The surface this nanobody covers on its target, a DUF2383 domain-containing protein from Geobacteraceae, is mostly helical, with aromatic and aliphatic side chains lying among charged ones. Nothing here is measured at the bench: the structures and all changes in binding come from computation.

Target sequence: MERTEMIDRLNDLIQLDVDAVEAYEQAIKHIGYKDIAKRFSEYQDDHRNHITNLTALVQQMGGTPTKPTPDLKGYLIEGFTALMSLTGAKQALEAMKGNEKVTNRKYQEAVAQPFPEEVMEVLRTNLSQEQWHLSYIDELLTISRREL

Starting nanobody: QVQLQESGGGLVQPGGSLRLSCAASGFTFIFNFMYWVRQAPEKGLEWVSTILPGGSLKYYKDSVKGRFTVSRDNAKNTLYLQMNSLKPEDAAQYYCAKVEHSSSEPPSNSDGLDYRGQGTQVTVSS

Predicted complex (target, then binder):
């Protein structure tokens, strides 16, 4: 894979994680349950760490990292739109499930690419955390159908 | 105040069974990961099992897979561990536990277990 293609793909992931940080910020404001909000804040920090680590990789390649400014017209526009019309915790969970499904898909696509092993280790770690985020949200939605 | 109270330990023969219970209060049980950990004399805490809030996703230490089953009753705020085919190496003080901070780590590797009860003793002797 050419270096400029690697930089472009990593910058797309940086933008994805920047948007996820903002989406979690909105979900935390509206979730209404302290325990869930605290867990979401920790997942939000995972996305911040993704941005830091991907930014370092882009800089090592001589590229210009994407600015840490949300672009909510991009990958997470549907989930963010849902968060802006929230009326309860279940709707916040559904919106964040949609967002985490997108992040999971994009990271799965990235680890399928022929990146150098140093980059691949970062991408696999990030993907594992994204899969964990989705699992938690899915488990909560099982509860919300029966007990919320 | 987070409170966890384990019960159901005892003395069993190798191959025997026990069911541990953990009564939980002081936090919203249904939104939290729950853990079973154990400690043998002069050893550190060893992770045994994790169960996610909905009760559908469960994880086990390799040495207990197929023998132990974790479950939860969210209506009763109670965590369970069914232990079958017990071995002498399973003898330990068993604790249920809750995480205070993020578990973005895999369930098998969390050392962020901030709360646990007094434990219940499991003894396996022939």
């Amino acid at each position: 894979m050419e270096r400029t293609e690697m930089i472009d793909r990593l910058n797309d992931l940086i933008q994805l994680d920047v948007d996820a940080v903002e989406a979690y910020e909105q979900a935390i404001k509206h979730i209404g349950y302290k325990d869930i909000a605290k867990r979401f804040s920790e997942y939000q920090d995972d996305h911040r760490n993704h941005i830091t680590n991907l930014t370092a990789l882009v800089q090592q390649m001589g590229g210009t990292p994407t600015k840490p400014t949300p672009d909510l017209k991009g990958y997470l526009i549907e989930g963010f739109t849902a968060l802006m019309s929230l009326t309860g915790a279940k709707q916040a969970l559904e919106a964040m499930k949609g967002n985490e499904k997108v992040t999971n898909r994009k990271y799965q696509e990235a680890v399928a690419q022929p990146f150098p092993e140093e980059v691949m280790e970062v991408l696999r770690t990030n993907l594992s955390q994204e899969q964990w985020h989705l699992s938690y949200i899915d488990e909560l939605l099982t509860i919300s159908r029966r007990e919320l | 105040q987070v409170q966890l109270q384990e019960s159901g330990g005892g003395l069993v023969q190798p191959g025997g069974s026990l069911r541990l219970s953990c009564a939980a209060s002081g936090f919203t049980f249904i939104f939290n990961f729950m853990y079973w950990v154990r400690q043998a004399p002069e050893k550190g805490l060893e992770w045994v099992s994790t169960i996610l809030p909905g009760g559908s996703l469960k994880y086990y230490k390799d040495s207990v897979k197929g023998r132990f089953t974790v479950s939860r009753d969210n209506a009763k705020n109670t965590l369970y561990l069914q232990m079958n085919s017990l071995k002498p190496e399973d003898a330990a003080q068993y604790y249920c536990a809750k995480v205070e901070h993020s578990s973005s780590e895999p369930p098998s590797n969390s050392d962020g277990l901030d709360y646990r009860g007094q434990g219940t003793q499991v003894t396996v002797s022939s």

Residues are numbered sequentially along each chain, not by an antibody scheme. At the start, the binder's CDR1 loop reaches target Asp35, Ile36 and Tyr136, CDR2 gathers around target Glu139, and CDR3 meets target Lys38 and Trp132. Each design is built from, and compared with, the best so far, called the working design.

## Design 1: positions 31, 57 and 101

Together, Phe31Val, Leu57Tyr and His101Asn are predicted to diminish binding. Binder Phe31 originally nestles among target Tyr33, Asp35, Ile36, Leu140 and Leu148, Leu57 rests against target Ser135 and Glu139, and His101 only grazes the surface. The new complex cannot be modelled reliably. Valine may be too small to replace the ring, but no single swap can be blamed.

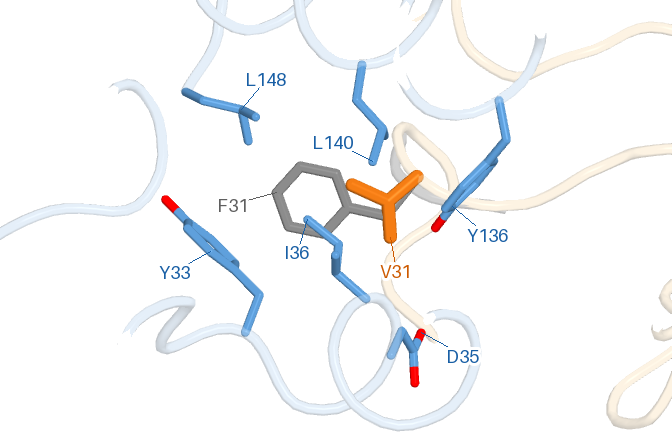
Phe31Val, with the old side chain gray, the new one orange, and target residues including Tyr33, Ile36 and Leu140 blue. Each close-up shows one of several predicted models, with close polar atoms joined by dashes; the text counts only contacts that most of the models share.

## Design 2: positions 33, 53 and 57

Phe33Arg, Pro53Tyr and Leu57Tyr bring a large predicted loss. Binder Phe33 and Pro53 normally cover target Trp132, Tyr136 and Leu140 between them. Added charge and bulk may disrupt this largely nonpolar patch, though the variant's placement is uncertain and the swaps' effects cannot be separated.

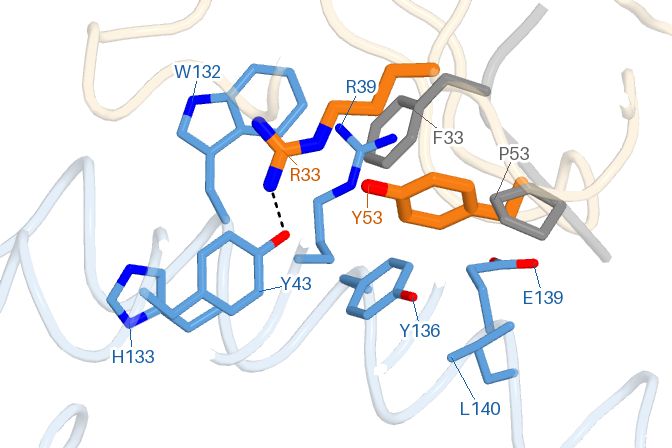
Phe33Arg and Pro53Tyr near target Arg39, Trp132, Tyr136 and Leu140.

## Design 3: position 30

Ile30Asn is predicted to be tolerated. The binder trades a hydrophobic contact with target Ile143 for a hydrogen bond to target Glu147, apparently an even exchange. The starting sequence remains the working design.

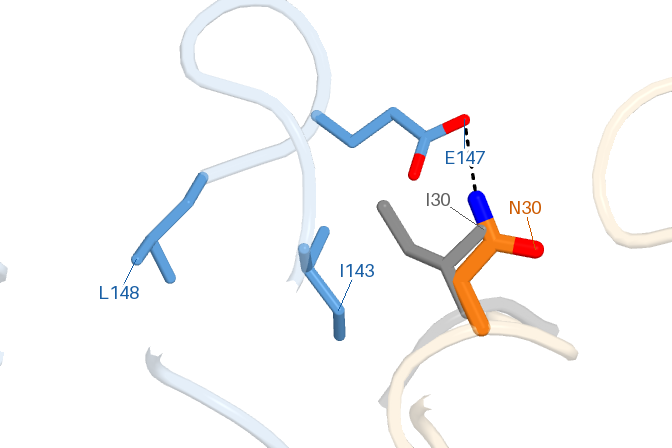
Ile30Asn beside target Ile143, Glu147 and Leu148.

## Design 4: positions 30, 56 and 102

With Ile30Val, Ser56Arg and Ser102Ala, the nanobody is predicted to bind more tightly. Val30 keeps the contact with target Ile143. Where serine hydrogen-bonded to target Glu139, Arg56 keeps the backbone bond, forms salt bridges to Asp138 and Glu139, and leans on Thr142.

In CDR3, Ala102 gains a backbone hydrogen bond to target Glu42, which now also bonds to binder His101. A positive charge beside two acids is a plausible source of the gain, although it is not tested alone. All three swaps enter the working design.

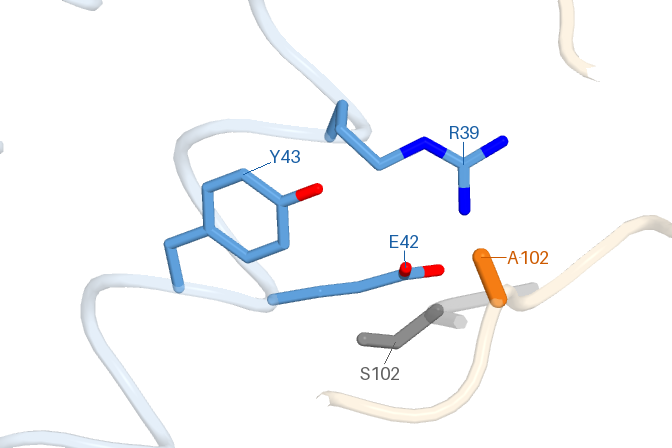
Ser102Ala beside target Arg39, Glu42 and Tyr43.

## Design 5: position 59

Tyr59Trp leaves predicted binding about the same. Either ring lies against target Trp132, and a new contact between binder Phe31 and target Glu147 brings no evident benefit. Tyr59 stays.

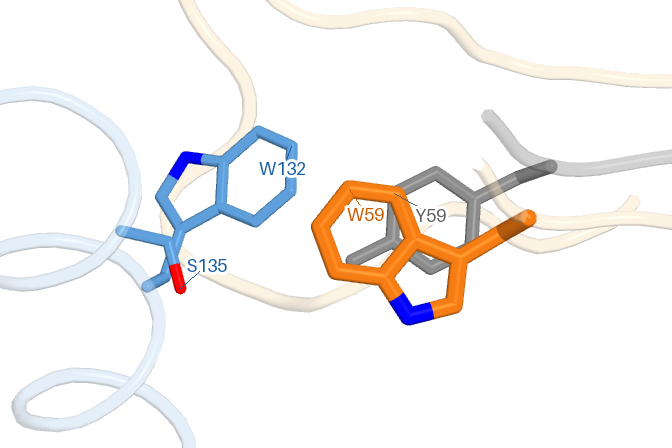
Tyr59Trp next to target Trp132 and Ser135.

## Design 6: position 102

Ala102Ser, which restores the original residue, is predicted to be neutral. The backbone hydrogen bond to target Glu42 disappears, and serine merely brushes target Arg39, Tyr43 and Trp132. The gain in design 4 therefore probably owes more to its other swaps. The working design keeps Ala102.

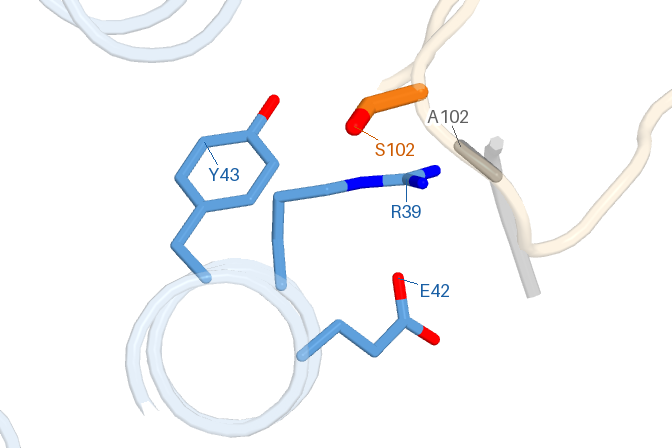
Ala102Ser with target Arg39, Glu42 and Tyr43.

## Design 7: position 30

Val30Tyr is predicted to be damaging. Tyrosine retains the contact with target Ile143 and reaches Glu147, while binder Ser104 gains a hydrogen bond to target Asp46. These contacts do not explain the loss; perhaps a ring fits less comfortably than the smaller isoleucine, asparagine or valine.

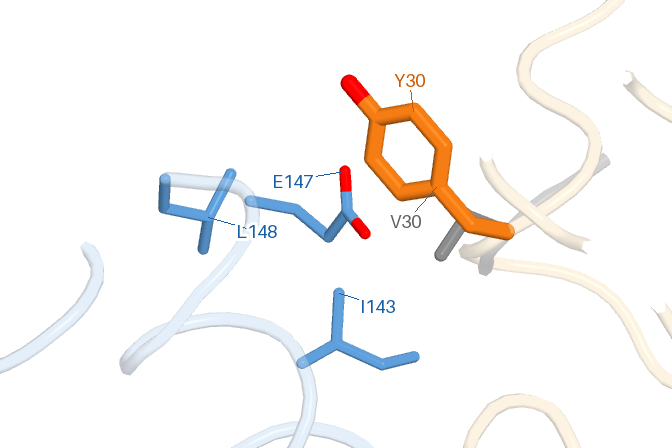
Val30Tyr near target Ile143, Glu147 and Leu148.

## Design 8: position 31

Phe31Tyr is predicted to diminish binding sharply, and no trustworthy structure emerges. The swap adds just a hydroxyl, but the phenylalanine sits among hydrophobic target residues such as Ile36, Leu140 and Leu148. That pocket may lack the room or the hydrogen-bonding partner a buried hydroxyl needs.

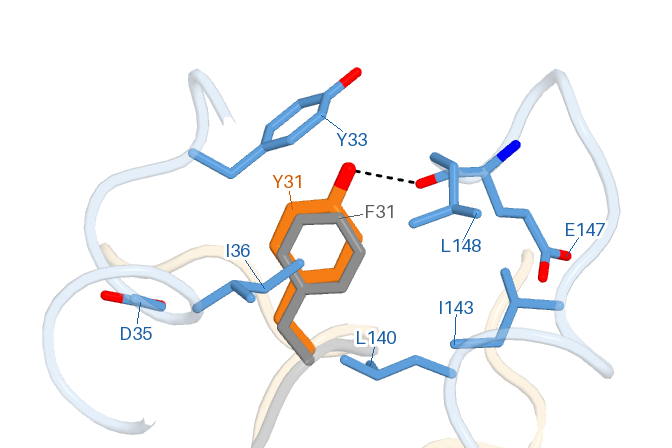
Phe31Tyr among target Tyr33, Ile36, Leu140 and Leu148.

## Design 9: position 54

The Gly54Met design is predicted to bind far more weakly. Binder Gly54 hydrogen-bonds through its backbone to target Glu139; where methionine would sit is unclear. Glycine permits close approaches and unusual backbone angles, so a side chain could crowd or distort this CDR2 turn.

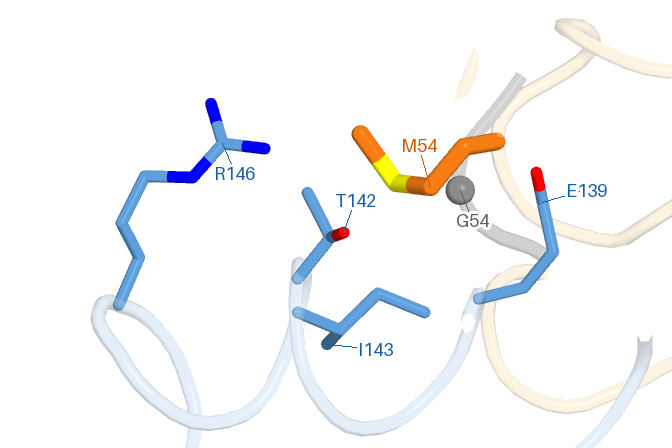
Gly54Met beside target Glu139, Thr142, Ile143 and Arg146.

## Design 10: position 53

A large predicted loss follows from Pro53Thr. Proline fits against target Tyr136 and Leu140, whereas the threonine variant has no dependable docked position. The proline ring likely supplies both a nonpolar surface and a constraint on the loop's shape.

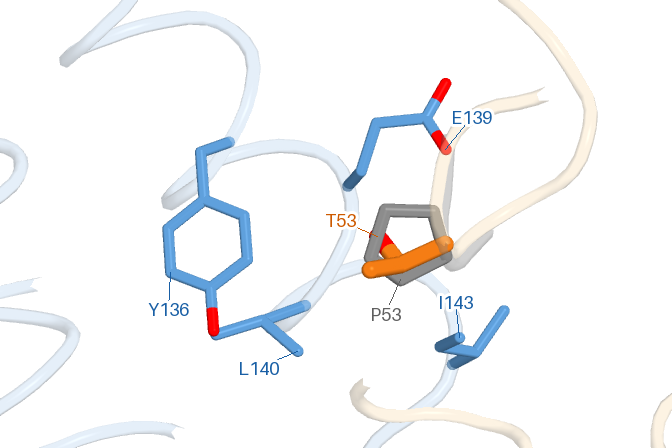
Pro53Thr facing target Tyr136, Glu139, Leu140 and Ile143.

## Design 11: position 104

Ser104Asn is predicted to make little difference. Serine only skims target Asp46 and Gln129, and asparagine finds no lasting partner, so little seems to be at stake. Ser104 is retained.

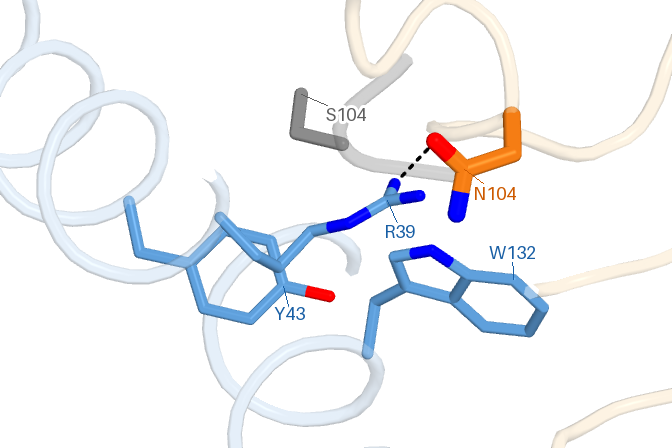
Ser104Asn, with the old binder laid onto the new pose, near target Arg39, Tyr43 and Trp132.

## Design 12: position 54

Gly54Arg is predicted to be severely damaging. Arginine might seem a good match for target Glu139, glycine's hydrogen-bonding partner, yet the binder can no longer be placed with confidence. Since neutral methionine fares similarly, the trouble is probably having a side chain here at all.

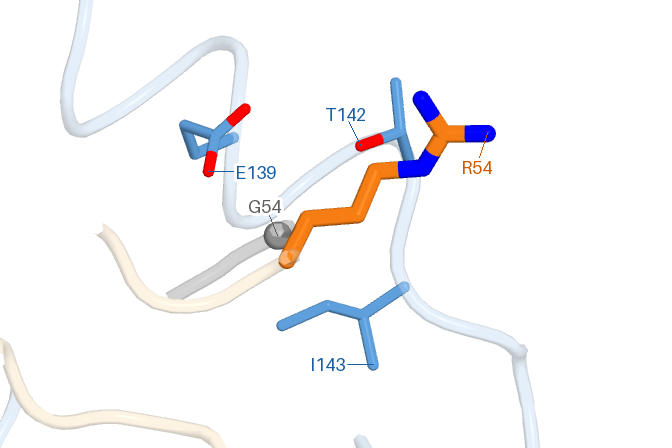
Gly54Arg next to target Glu139, Thr142 and Ile143.

## Design 13: positions 53, 102 and 106

Combining Pro53Met, Ala102Arg and Pro106Phe gives a steep predicted loss. Beforehand, Pro53 meets target Tyr136 and Leu140, Ala102 bonds to target Glu42, and Pro106 lightly contacts target Trp132. The new contacts are unresolved. Design 10 makes the removal of Pro53 a likely cause, though the other swaps may contribute.

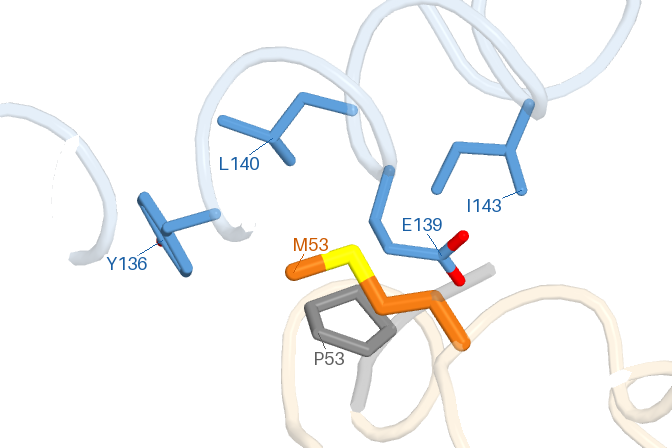
Pro53Met with target Tyr136, Glu139, Leu140 and Ile143.

## Design 14: position 55

With Gly55Tyr, the nanobody is predicted to bind more weakly. Glycine's backbone hydrogen bond to target Glu139 is lost, and tyrosine instead touches and hydrogen-bonds to target Glu147. The new partner apparently fails to compensate, and design 4 is still the working design.

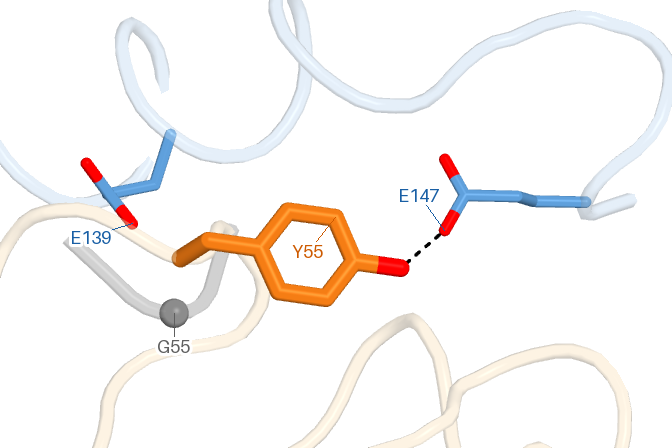
Gly55Tyr with target Glu139 and Glu147.

## Design 15: position 99

Val99Glu is predicted to boost binding. Valine scarcely reaches target Arg39, while the longer, negatively charged glutamate forms a salt bridge with it, the likely source of the gain. Elsewhere, binder Leu57 and Ser104 gain hydrogen bonds to target Glu139 and Asp46 respectively, and binder Phe31 loses its backbone bond to target Tyr136. Glu99 joins the working design.

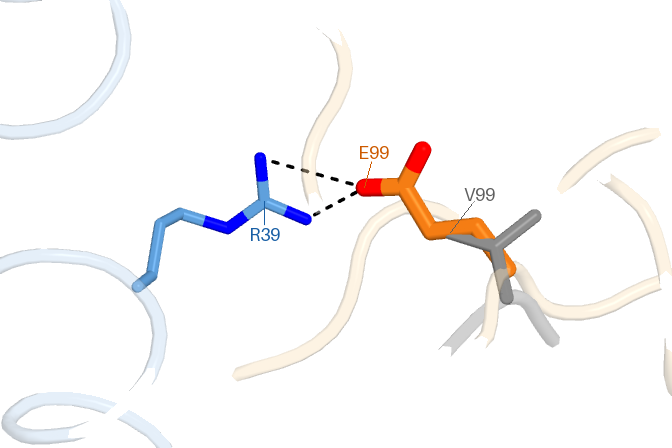
Val99Glu opposite target Arg39.

## Design 16: position 33

Phe33Pro is predicted to be advantageous. Proline keeps contact with target Arg39 and Tyr136 but gives up Trp132. Binder Thr28 replaces Asn32 as a hydrogen-bonding partner of target Asp35, binder Phe31 regains its backbone bond to target Tyr136, and binder Glu105 meets target Gln129. These shifts suggest that proline helps by shaping CDR1 and reseating the binder. The swap is kept.

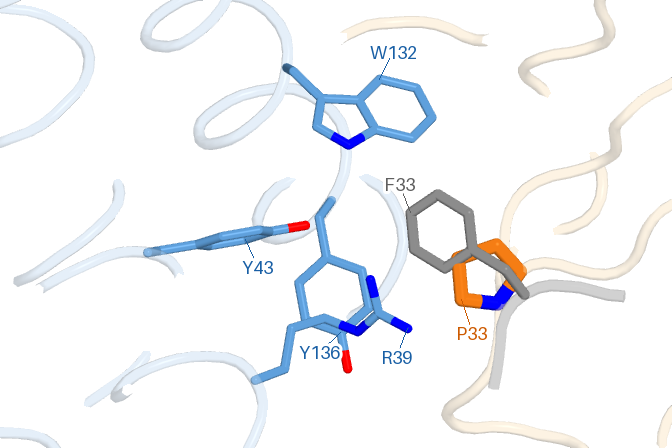
Phe33Pro among target Arg39, Tyr43, Trp132 and Tyr136.

## What the target favors

Design 16 is the best overall. It carries Ile30Val, Phe33Pro, Ser56Arg, Val99Glu and Ser102Ala, and is predicted to bind far more tightly than the start, with a confidently modelled interface.

Final sequence: QVQLQESGGGLVQPGGSLRLSCAASGFTFVFNPMYWVRQAPEKGLEWVSTILPGGRLKYYKDSVKGRFTVSRDNAKNTLYLQMNSLKPEDAAQYYCAKEEHASSEPPSNSDGLDYRGQGTQVTVSS

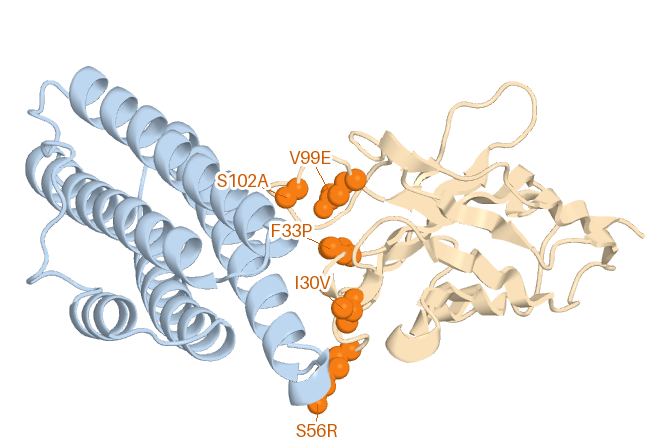
The final complex, with the target pale blue, the binder pale orange, and side chains that differ from the start as orange spheres.

The predictions favor a binder that places Phe31 in the hydrophobic pocket by target Ile36 and Leu148, and Pro53 against target Tyr136 and Leu140. They favor glycines at binder positions 54 and 55, where the CDR2 backbone hydrogen-bonds to target Glu139, an acidic side chain at 99 facing target Arg39, and proline over phenylalanine at 33. Arginine at 56 plausibly suits its acidic surroundings, although its salt bridges are absent from the final model.

Binder positions 59, 102 and 104 accept the conservative swaps tried, and 30 accepts modestly sized residues. The changes to avoid, by these predictions, are tyrosine at 30, 31 or 55, replacement of Pro53, and a side chain at 54.